The starting design was an antibody Fv set against a metal-binding Ada-like protein from Bacteroidota, or possibly one domain of it. All structures and binding outcomes here were computed from predicted interfaces, and none was measured.

Target sequence: MIHHIKLGNTQEERRKVLRTMIRGGAVCLGGYKKAKIYGLLRCTSGMRMKAEHRVFFRDEEEAIKEGYRPCGHCLPEKYKLWKAGLAWAGNVQPHKN

Starting design: VH: QVQLVQSGAEVKKPGASVKVSCKASGYTFTNGLMHWVRQAPGQGLEWMGNISLSSGTTNYAEKFKNRVTMTRDTSISTAYMELSRLRSDDTAVYYCARESTDTDDNYWGQGTLVTVSS VL: DIVMTQSPLSLPVTPGEPASISCRSSQNLLHEYVDIDLEWYLQKPGQSPQLLIYKVSNRASGVPDRFSGSGSGTDFTLKISRVEAEDVGVYYCFQFFLNLGTFGQGTKVEIK

Backbone model:
């Protein structure tokens, strides 16, 4: 899990580093730290978030391990599964499929 | 000396599936994104999606997300694109293209012609 | 989704003269998240596409300095200062924004 603010001291530095990580396949998903919600990088709600609230993930497995739930807007099918409570309740690990 | 070598041309009937392979050599396969791009005869380039070679995480264009599956096998340095429920307008040359964080290089396979006809 | 619109779609040129190709995005590509990631490709007849310009204005390795890219926001331009016969083919702009890619329609450059 990578914190957006740790990518650089300025917004310009962070933009450059993040581009490199996305194109390198090292960052594939975004997250909202306060609510522990993960989603697509291009999610409209995620794009409006400030850097101090944003994190990034290599993959879904990492996001789930960090306790993040899928975004109901950009990942509606995964959100429906999570909301049903079977894969995410208590100490049960979410299904990757 | 990165090379991307794709599987040979295919002829398919409507409703079938096709799986195109893209074998990489001369560079580390576990870094970067592998993109898939198609070009219908006499038409422009169309981006289909990509796969992270390190994590296997896929990202598909909306048009293809319900019909395309991208995978990779790092043990043989090969990426795959499978397109299901083929239609005649899926007739195109399909390209793999690679990006890497190591060199800012951009490499394209030779293309694979897929013909869908009854 | 972001739409990339090229103009012109056909560009007949005389060797030695300048040429200019425009690419416009349906959305502002300037973003607080990531740098603008706009590329230009040339596809010569019978070949795979080849990268000319990356990150708006950087020439790829081996690309002659007669090629230059510029722009910001929604408007981007590829310029060829002096067209040569080997420059014929179809030119594409490509944007890659937060792991979503889109090509323009292409601009066919040919000798008139």

With residues numbered sequentially along each chain, the Fv sat over an arginine-rich target helix carrying Arg15, Arg19 and Arg23. Light-chain Asp35, Asp37 and Glu39 and heavy-chain Glu99 formed salt bridges along it. Heavy-chain CDR-H1 and CDR-H2 covered the helix end at target Gly24 and Gly25, while light-chain CDR-L3 lay against target Leu41, Arg42 and Met47. Each design was built on and compared with the best so far, called the reference.

## Design 1: heavy-chain 52 and light-chain 34

Changing heavy-chain Ser52 to Lys and light-chain Val34 to Gln compromised predicted affinity. Lys52, in CDR-H2, kept serine's hydrogen bond to the target Gly25 backbone and also reached Arg58 and Cys28. Gln34, in CDR-L1, rested on target Arg19, which valine had only grazed. Despite further light-chain gains at target Gln11 and Arg15, heavy-chain Gly32 lost its backbone bond to target Gly24, and Leu33 and Ser55 lost packing. Those losses may have outweighed the gains, though neither substitution could be blamed individually.

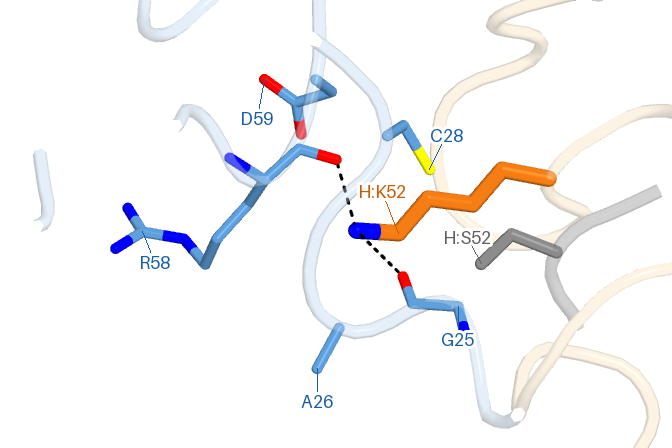
Heavy-chain Ser52 to Lys near target Gly25, Cys28 and Arg58, with the old side chain gray, the new one orange and target residues blue. These views use one predicted model apiece and draw its polar contacts as dashes; the discussion ignores those that don't recur across predictions.

## Design 2: heavy-chain 33

Evaluating heavy-chain Leu33 to Glu suggested much poorer binding. This CDR-H1 leucine had lain against target Arg23 and Gly25, and with glutamate no reliable pose emerged. An acid beside arginine can look attractive, but this position probably needed a nonpolar surface against the helix end.

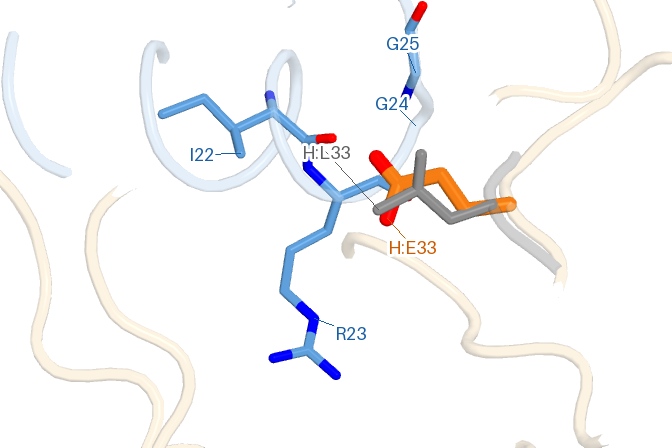
Heavy-chain Leu33 to Glu, overlaid on the earlier pose beside target Arg23, Gly24 and Gly25.

## Design 3: heavy-chain 101

According to the prediction, heavy-chain Thr101 to Ser bound about as well as the reference. The CDR-H3 threonine had packed against target Thr20 and Gly24, whereas serine only brushed Thr20. Threonine's methyl group apparently added little in this setting, and the reference was retained.

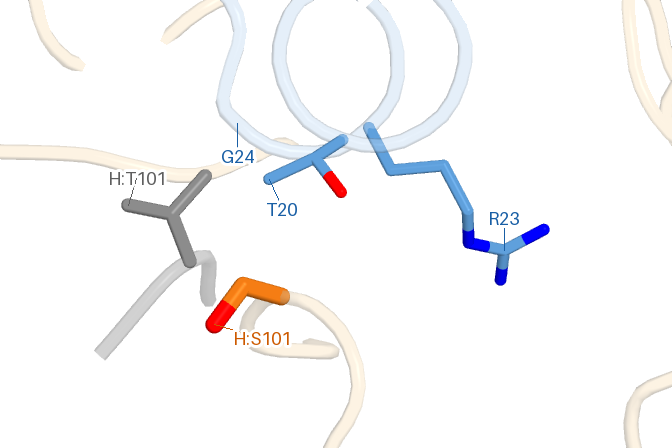
Heavy-chain Thr101 to Ser near target Thr20, Arg23 and Gly24.

## Design 4: heavy-chain 32 and light-chain 32

When heavy-chain Gly32 to Leu with light-chain Glu32 to Gln was set against the reference, its computed binding was far inferior. The complex could not be placed with confidence. The glycine had bonded backbone to backbone with target Gly24, while the glutamate had only skimmed target Gln11 and Arg15. Crowding at the glycine seemed the likelier cause, but the pair alone could not establish that.

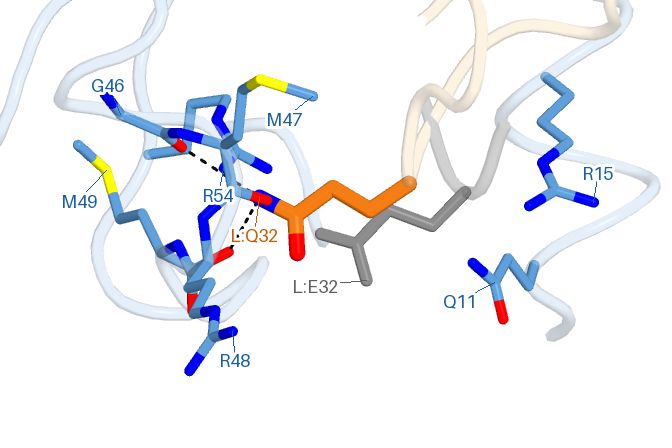
Light-chain Glu32 to Gln with target residues including Gln11, Arg15 and Met47.

## Design 5: heavy-chain 54

With heavy-chain Ser54 to Asp, predicted binding went sharply downward. The CDR-H2 serine had made only slight contact with target Gly25, yet aspartate left no dependable pose. So faint a contact did not explain the result, though a carboxylate might be repelled by backbone carbonyls near a helix end.

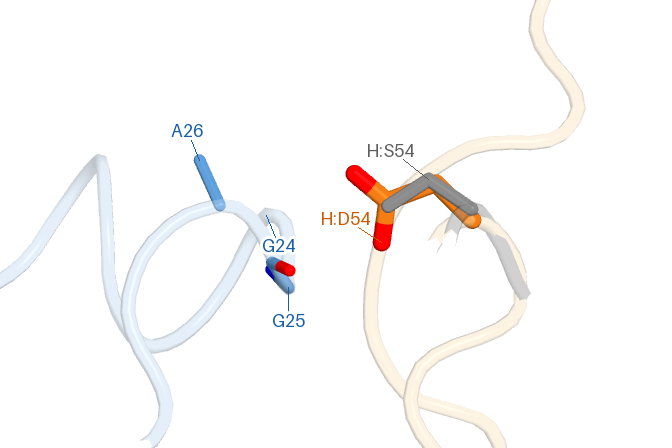
Heavy-chain Ser54 to Asp, overlaid on the earlier pose beside target Gly24, Gly25 and Ala26.

## Design 6: heavy-chain 32 and light-chain 99

Relative to the reference, heavy-chain Gly32 to Trp with light-chain Asn99 to Glu was expected to bind far worse. No convincing pose was found. Tryptophan added great bulk where glycine had met the target backbone, and glutamate put a charge where the CDR-L3 asparagine had touched nonpolar target Ile22. Either could have been responsible.

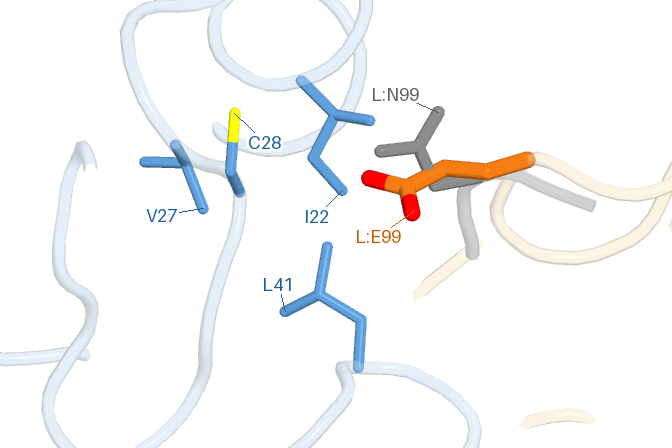
Light-chain Asn99 to Glu near target Ile22, Val27, Cys28 and Leu41.

## Design 7: light-chain 35

The substitution of light-chain Asp35 to Tyr left predicted affinity about the same. Tyrosine gave up the salt bridge to target Arg15, gained a hydrogen bond to Glu12, and kept the packing along Arg15, Lys16 and Arg19. The exchange appeared even, suggesting that this CDR-L1 position did not require a charge. It was not carried forward.

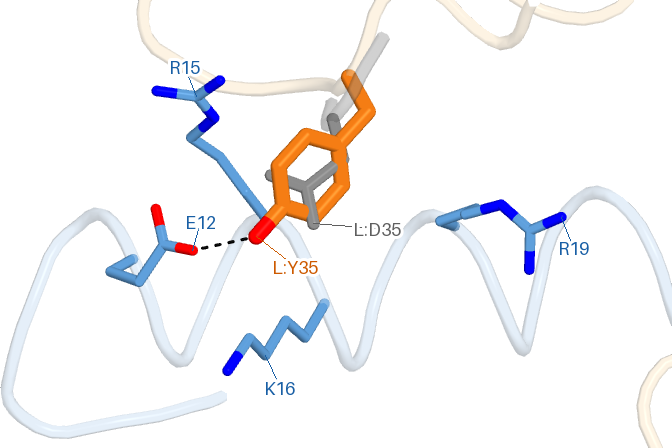
Light-chain Asp35 to Tyr beside target Glu12, Arg15, Lys16 and Arg19.

## Design 8: light-chain 55

Modelling light-chain Lys55 to Gly pointed to poorer binding. The CDR-L2 lysine had packed against target Arg19 despite their like charges. Glycine made no lasting contact, and heavy-chain Ser52 also lost its packing on target Gly25. Lysine's long carbon chain, or its support of the loop, may have been worth more than the repulsion cost.

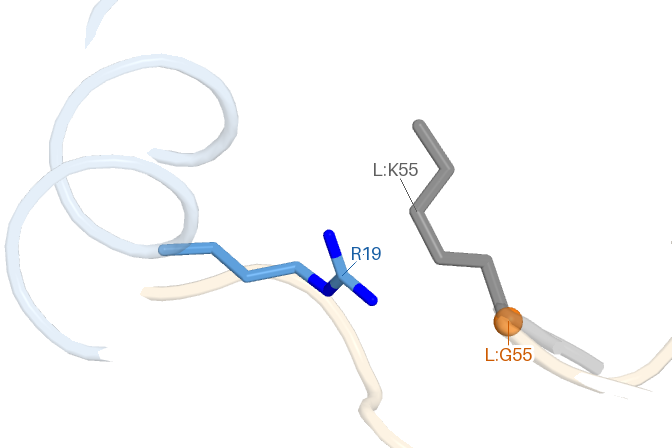
Light-chain Lys55 to Gly beside target Arg19.

## Design 9: light-chain 32

Light-chain Glu32 to Ile was predicted to bind much like the reference. The CDR-L1 glutamate had scarcely reached target Gln11 and Arg15, and isoleucine hydrogen-bonded to Gln11 through its own backbone. The side chain seemed to matter little at this edge, and the substitution was not kept.

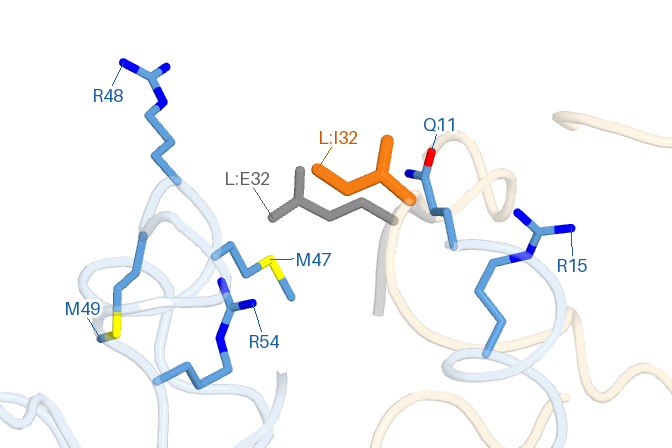
Light-chain Glu32 to Ile with target residues including Gln11, Arg15 and Met47.

## Design 10: heavy-chain 31

Compared with the reference, heavy-chain Asn31 to Ile showed inferior computed binding. Both residues merely grazed target Gly24, so the contacts offered no explanation. A branched, nonpolar side chain may have suited the shape or exposure of CDR-H1 less well.

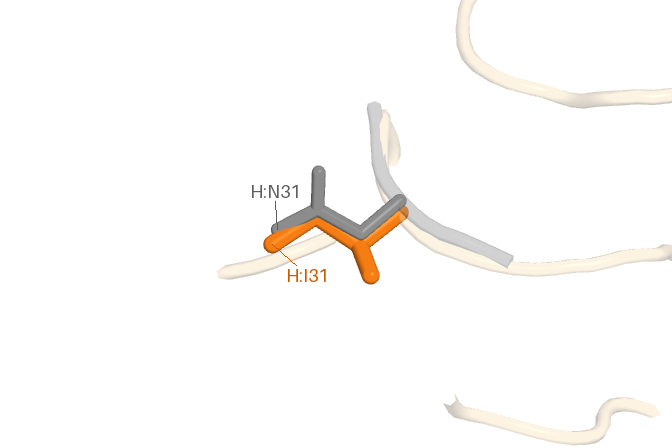
Heavy-chain Asn31 to Ile, with no target residue close enough to be drawn.

## Design 11: heavy-chain 59

For heavy-chain Asn59 to Arg, predicted binding fell steeply. The CDR-H2 asparagine had hydrogen-bonded to target Arg42, and the variant had no trustworthy pose. Replacing a compact hydrogen-bond acceptor with a long cation plausibly brought both crowding and repulsion.

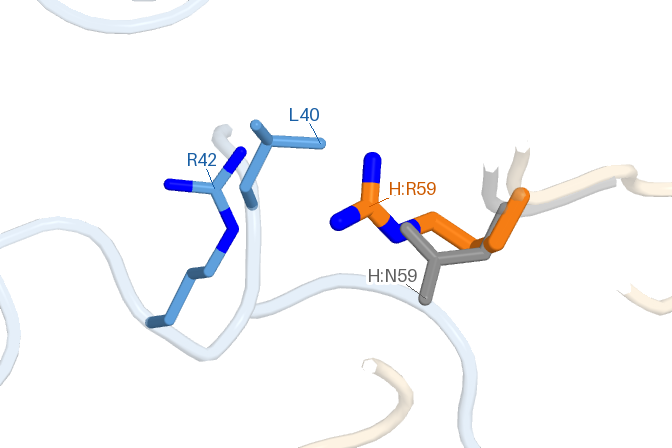
Heavy-chain Asn59 to Arg near target Leu40 and Arg42.

## Design 12: heavy-chain 59 and light-chain 96

Heavy-chain Asn59 to Ile with light-chain Phe96 to Ile probably bound worse than the reference, by the prediction. Ile59 lost the hydrogen bond to target Arg42 and hardly touched it. Ile96, in CDR-L3, still packed against target Arg23, though without an aromatic face to offer it. The lost bond would fit design 11 too, but the two effects were not separated.

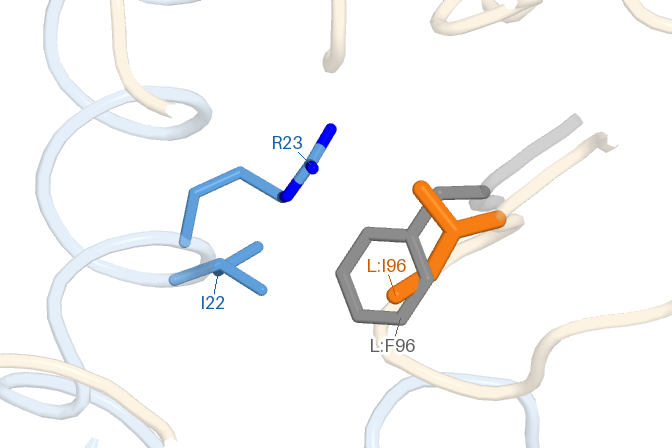
Light-chain Phe96 to Ile beside target Ile22 and Arg23.

## Design 13: heavy-chain 32

Heavy-chain Gly32 to Leu, made alone, severely compromised predicted affinity. Again no credible pose formed, so this substitution was sufficient to account for design 4. Together with the tryptophan variant, it suggested that the backbone bond to target Gly24 depended on glycine's small size or conformational freedom.

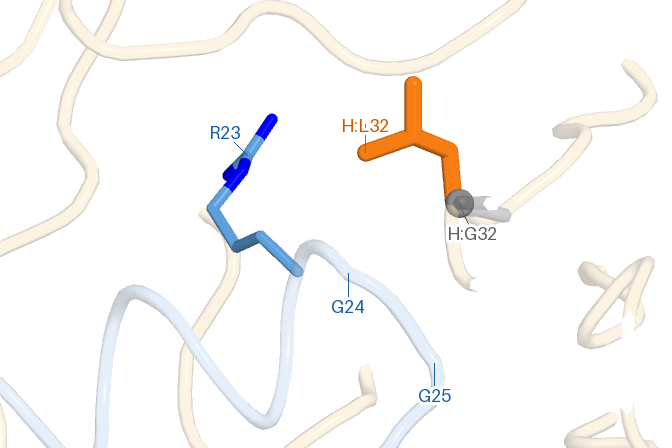
Heavy-chain Gly32 to Leu, overlaid on the earlier pose beside target Arg23, Gly24 and Gly25.

## Design 14: heavy-chain 99 and 100

Assessing heavy-chain Glu99 to Thr with Ser100 to Ile suggested better binding, and this design became the reference. Glu99 had formed a salt bridge with target Arg23, whereas Thr99 kept the packing and hydrogen-bonded to that residue's backbone. Ile100 lightly touched Arg23, where serine had made no stable contact.

Heavy-chain Leu33 and Thr103 also gained hydrogen bonds to target Arg23, and Ser55 gained one to the Arg58 backbone. Light-chain Asp37 and Phe96 lost packing on target Arg23, as did Asn99 on Ile22. The heavy chain seemed to settle more closely around the helix end, with backbone bonding more than repaying the salt bridge. The credit belonged to the CDR-H3 pair jointly.

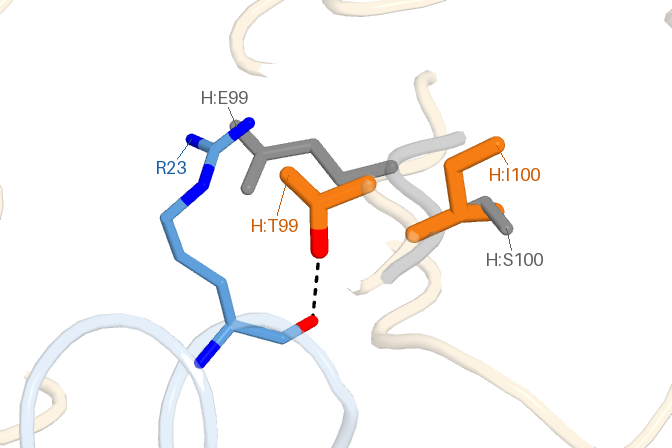
Heavy-chain Glu99 to Thr and Ser100 to Ile beside target Arg23.

## Design 15: heavy-chain 101

According to the prediction, heavy-chain Thr101 to Ser bound better than the new reference, and it was carried forward. Serine kept the packing on target Thr20 and gave up Gly24. Light-chain His31 gained packing on target Met47, and Glu32 a backbone hydrogen bond to Arg15. Light-chain Asp35 and Asp37 lost packing on target Arg19, and Glu39 lost its salt bridge to Arg23.

This mixed exchange did not clearly explain the gain. Since the same substitution had been neutral in design 3, the smaller side chain probably helped only in the altered CDR-H3.

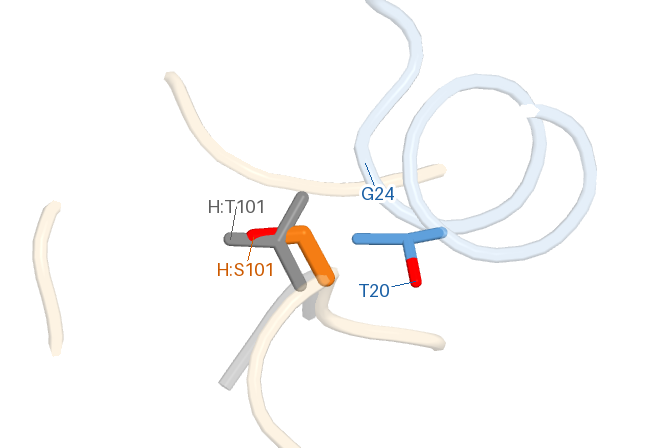
Heavy-chain Thr101 to Ser beside target Thr20 and Gly24.

## What the predictions favored

Design 15 was the best overall, with a confidently modelled interface and far better predicted binding than the start. It carried heavy-chain Glu99 to Thr, Ser100 to Ile and Thr101 to Ser.

Final design: VH: QVQLVQSGAEVKKPGASVKVSCKASGYTFTNGLMHWVRQAPGQGLEWMGNISLSSGTTNYAEKFKNRVTMTRDTSISTAYMELSRLRSDDTAVYYCARTISDTDDNYWGQGTLVTVSS VL: DIVMTQSPLSLPVTPGEPASISCRSSQNLLHEYVDIDLEWYLQKPGQSPQLLIYKVSNRASGVPDRFSGSGSGTDFTLKISRVEAEDVGVYYCFQFFLNLGTFGQGTKVEIK

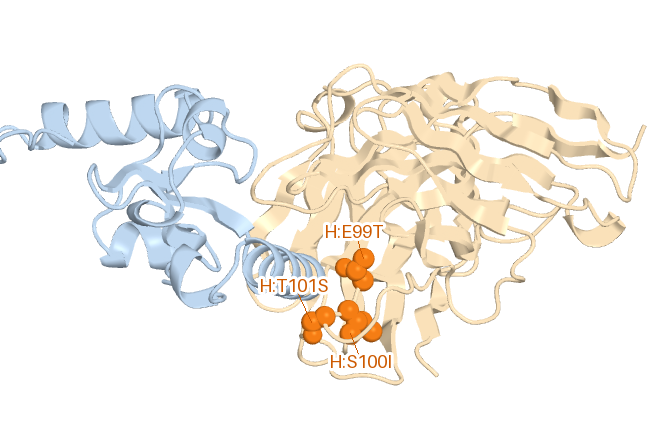
The final complex, with the target pale blue, the binder pale orange and side chains that differ from the start shown as orange spheres.

The predictions favored a close fit to the target backbone from Arg23 to Gly25. On the heavy chain, that meant glycine at 32, nonpolar leucine at 33, small serines at 52 and 54, and Thr99, Ile100 and Ser101 together. Heavy-chain Thr103, Asp105 and Asn106 added hydrogen bonds to target Arg23, while Ser55 and Thr57 held the Arg58 backbone.

Around this core, target Arg19 was met by acidic heavy-chain Asp104 and light-chain Asp37, and by the long side chain of light-chain Lys55. Nonpolar light-chain Phe97, Leu98 and Leu100 covered the patch formed by target Leu41, Arg42 and Met47. Light-chain positions 32 and 35 tolerated losing their charge.

The predictions argued against bulk at heavy-chain 32, acids at 33 or 54, isoleucine at 31, arginine at 59, and glycine at light-chain 55. Although the target face was rich in arginine, the favored design relied on close shape and backbone hydrogen bonds at the helix end, with no salt bridge to Arg23.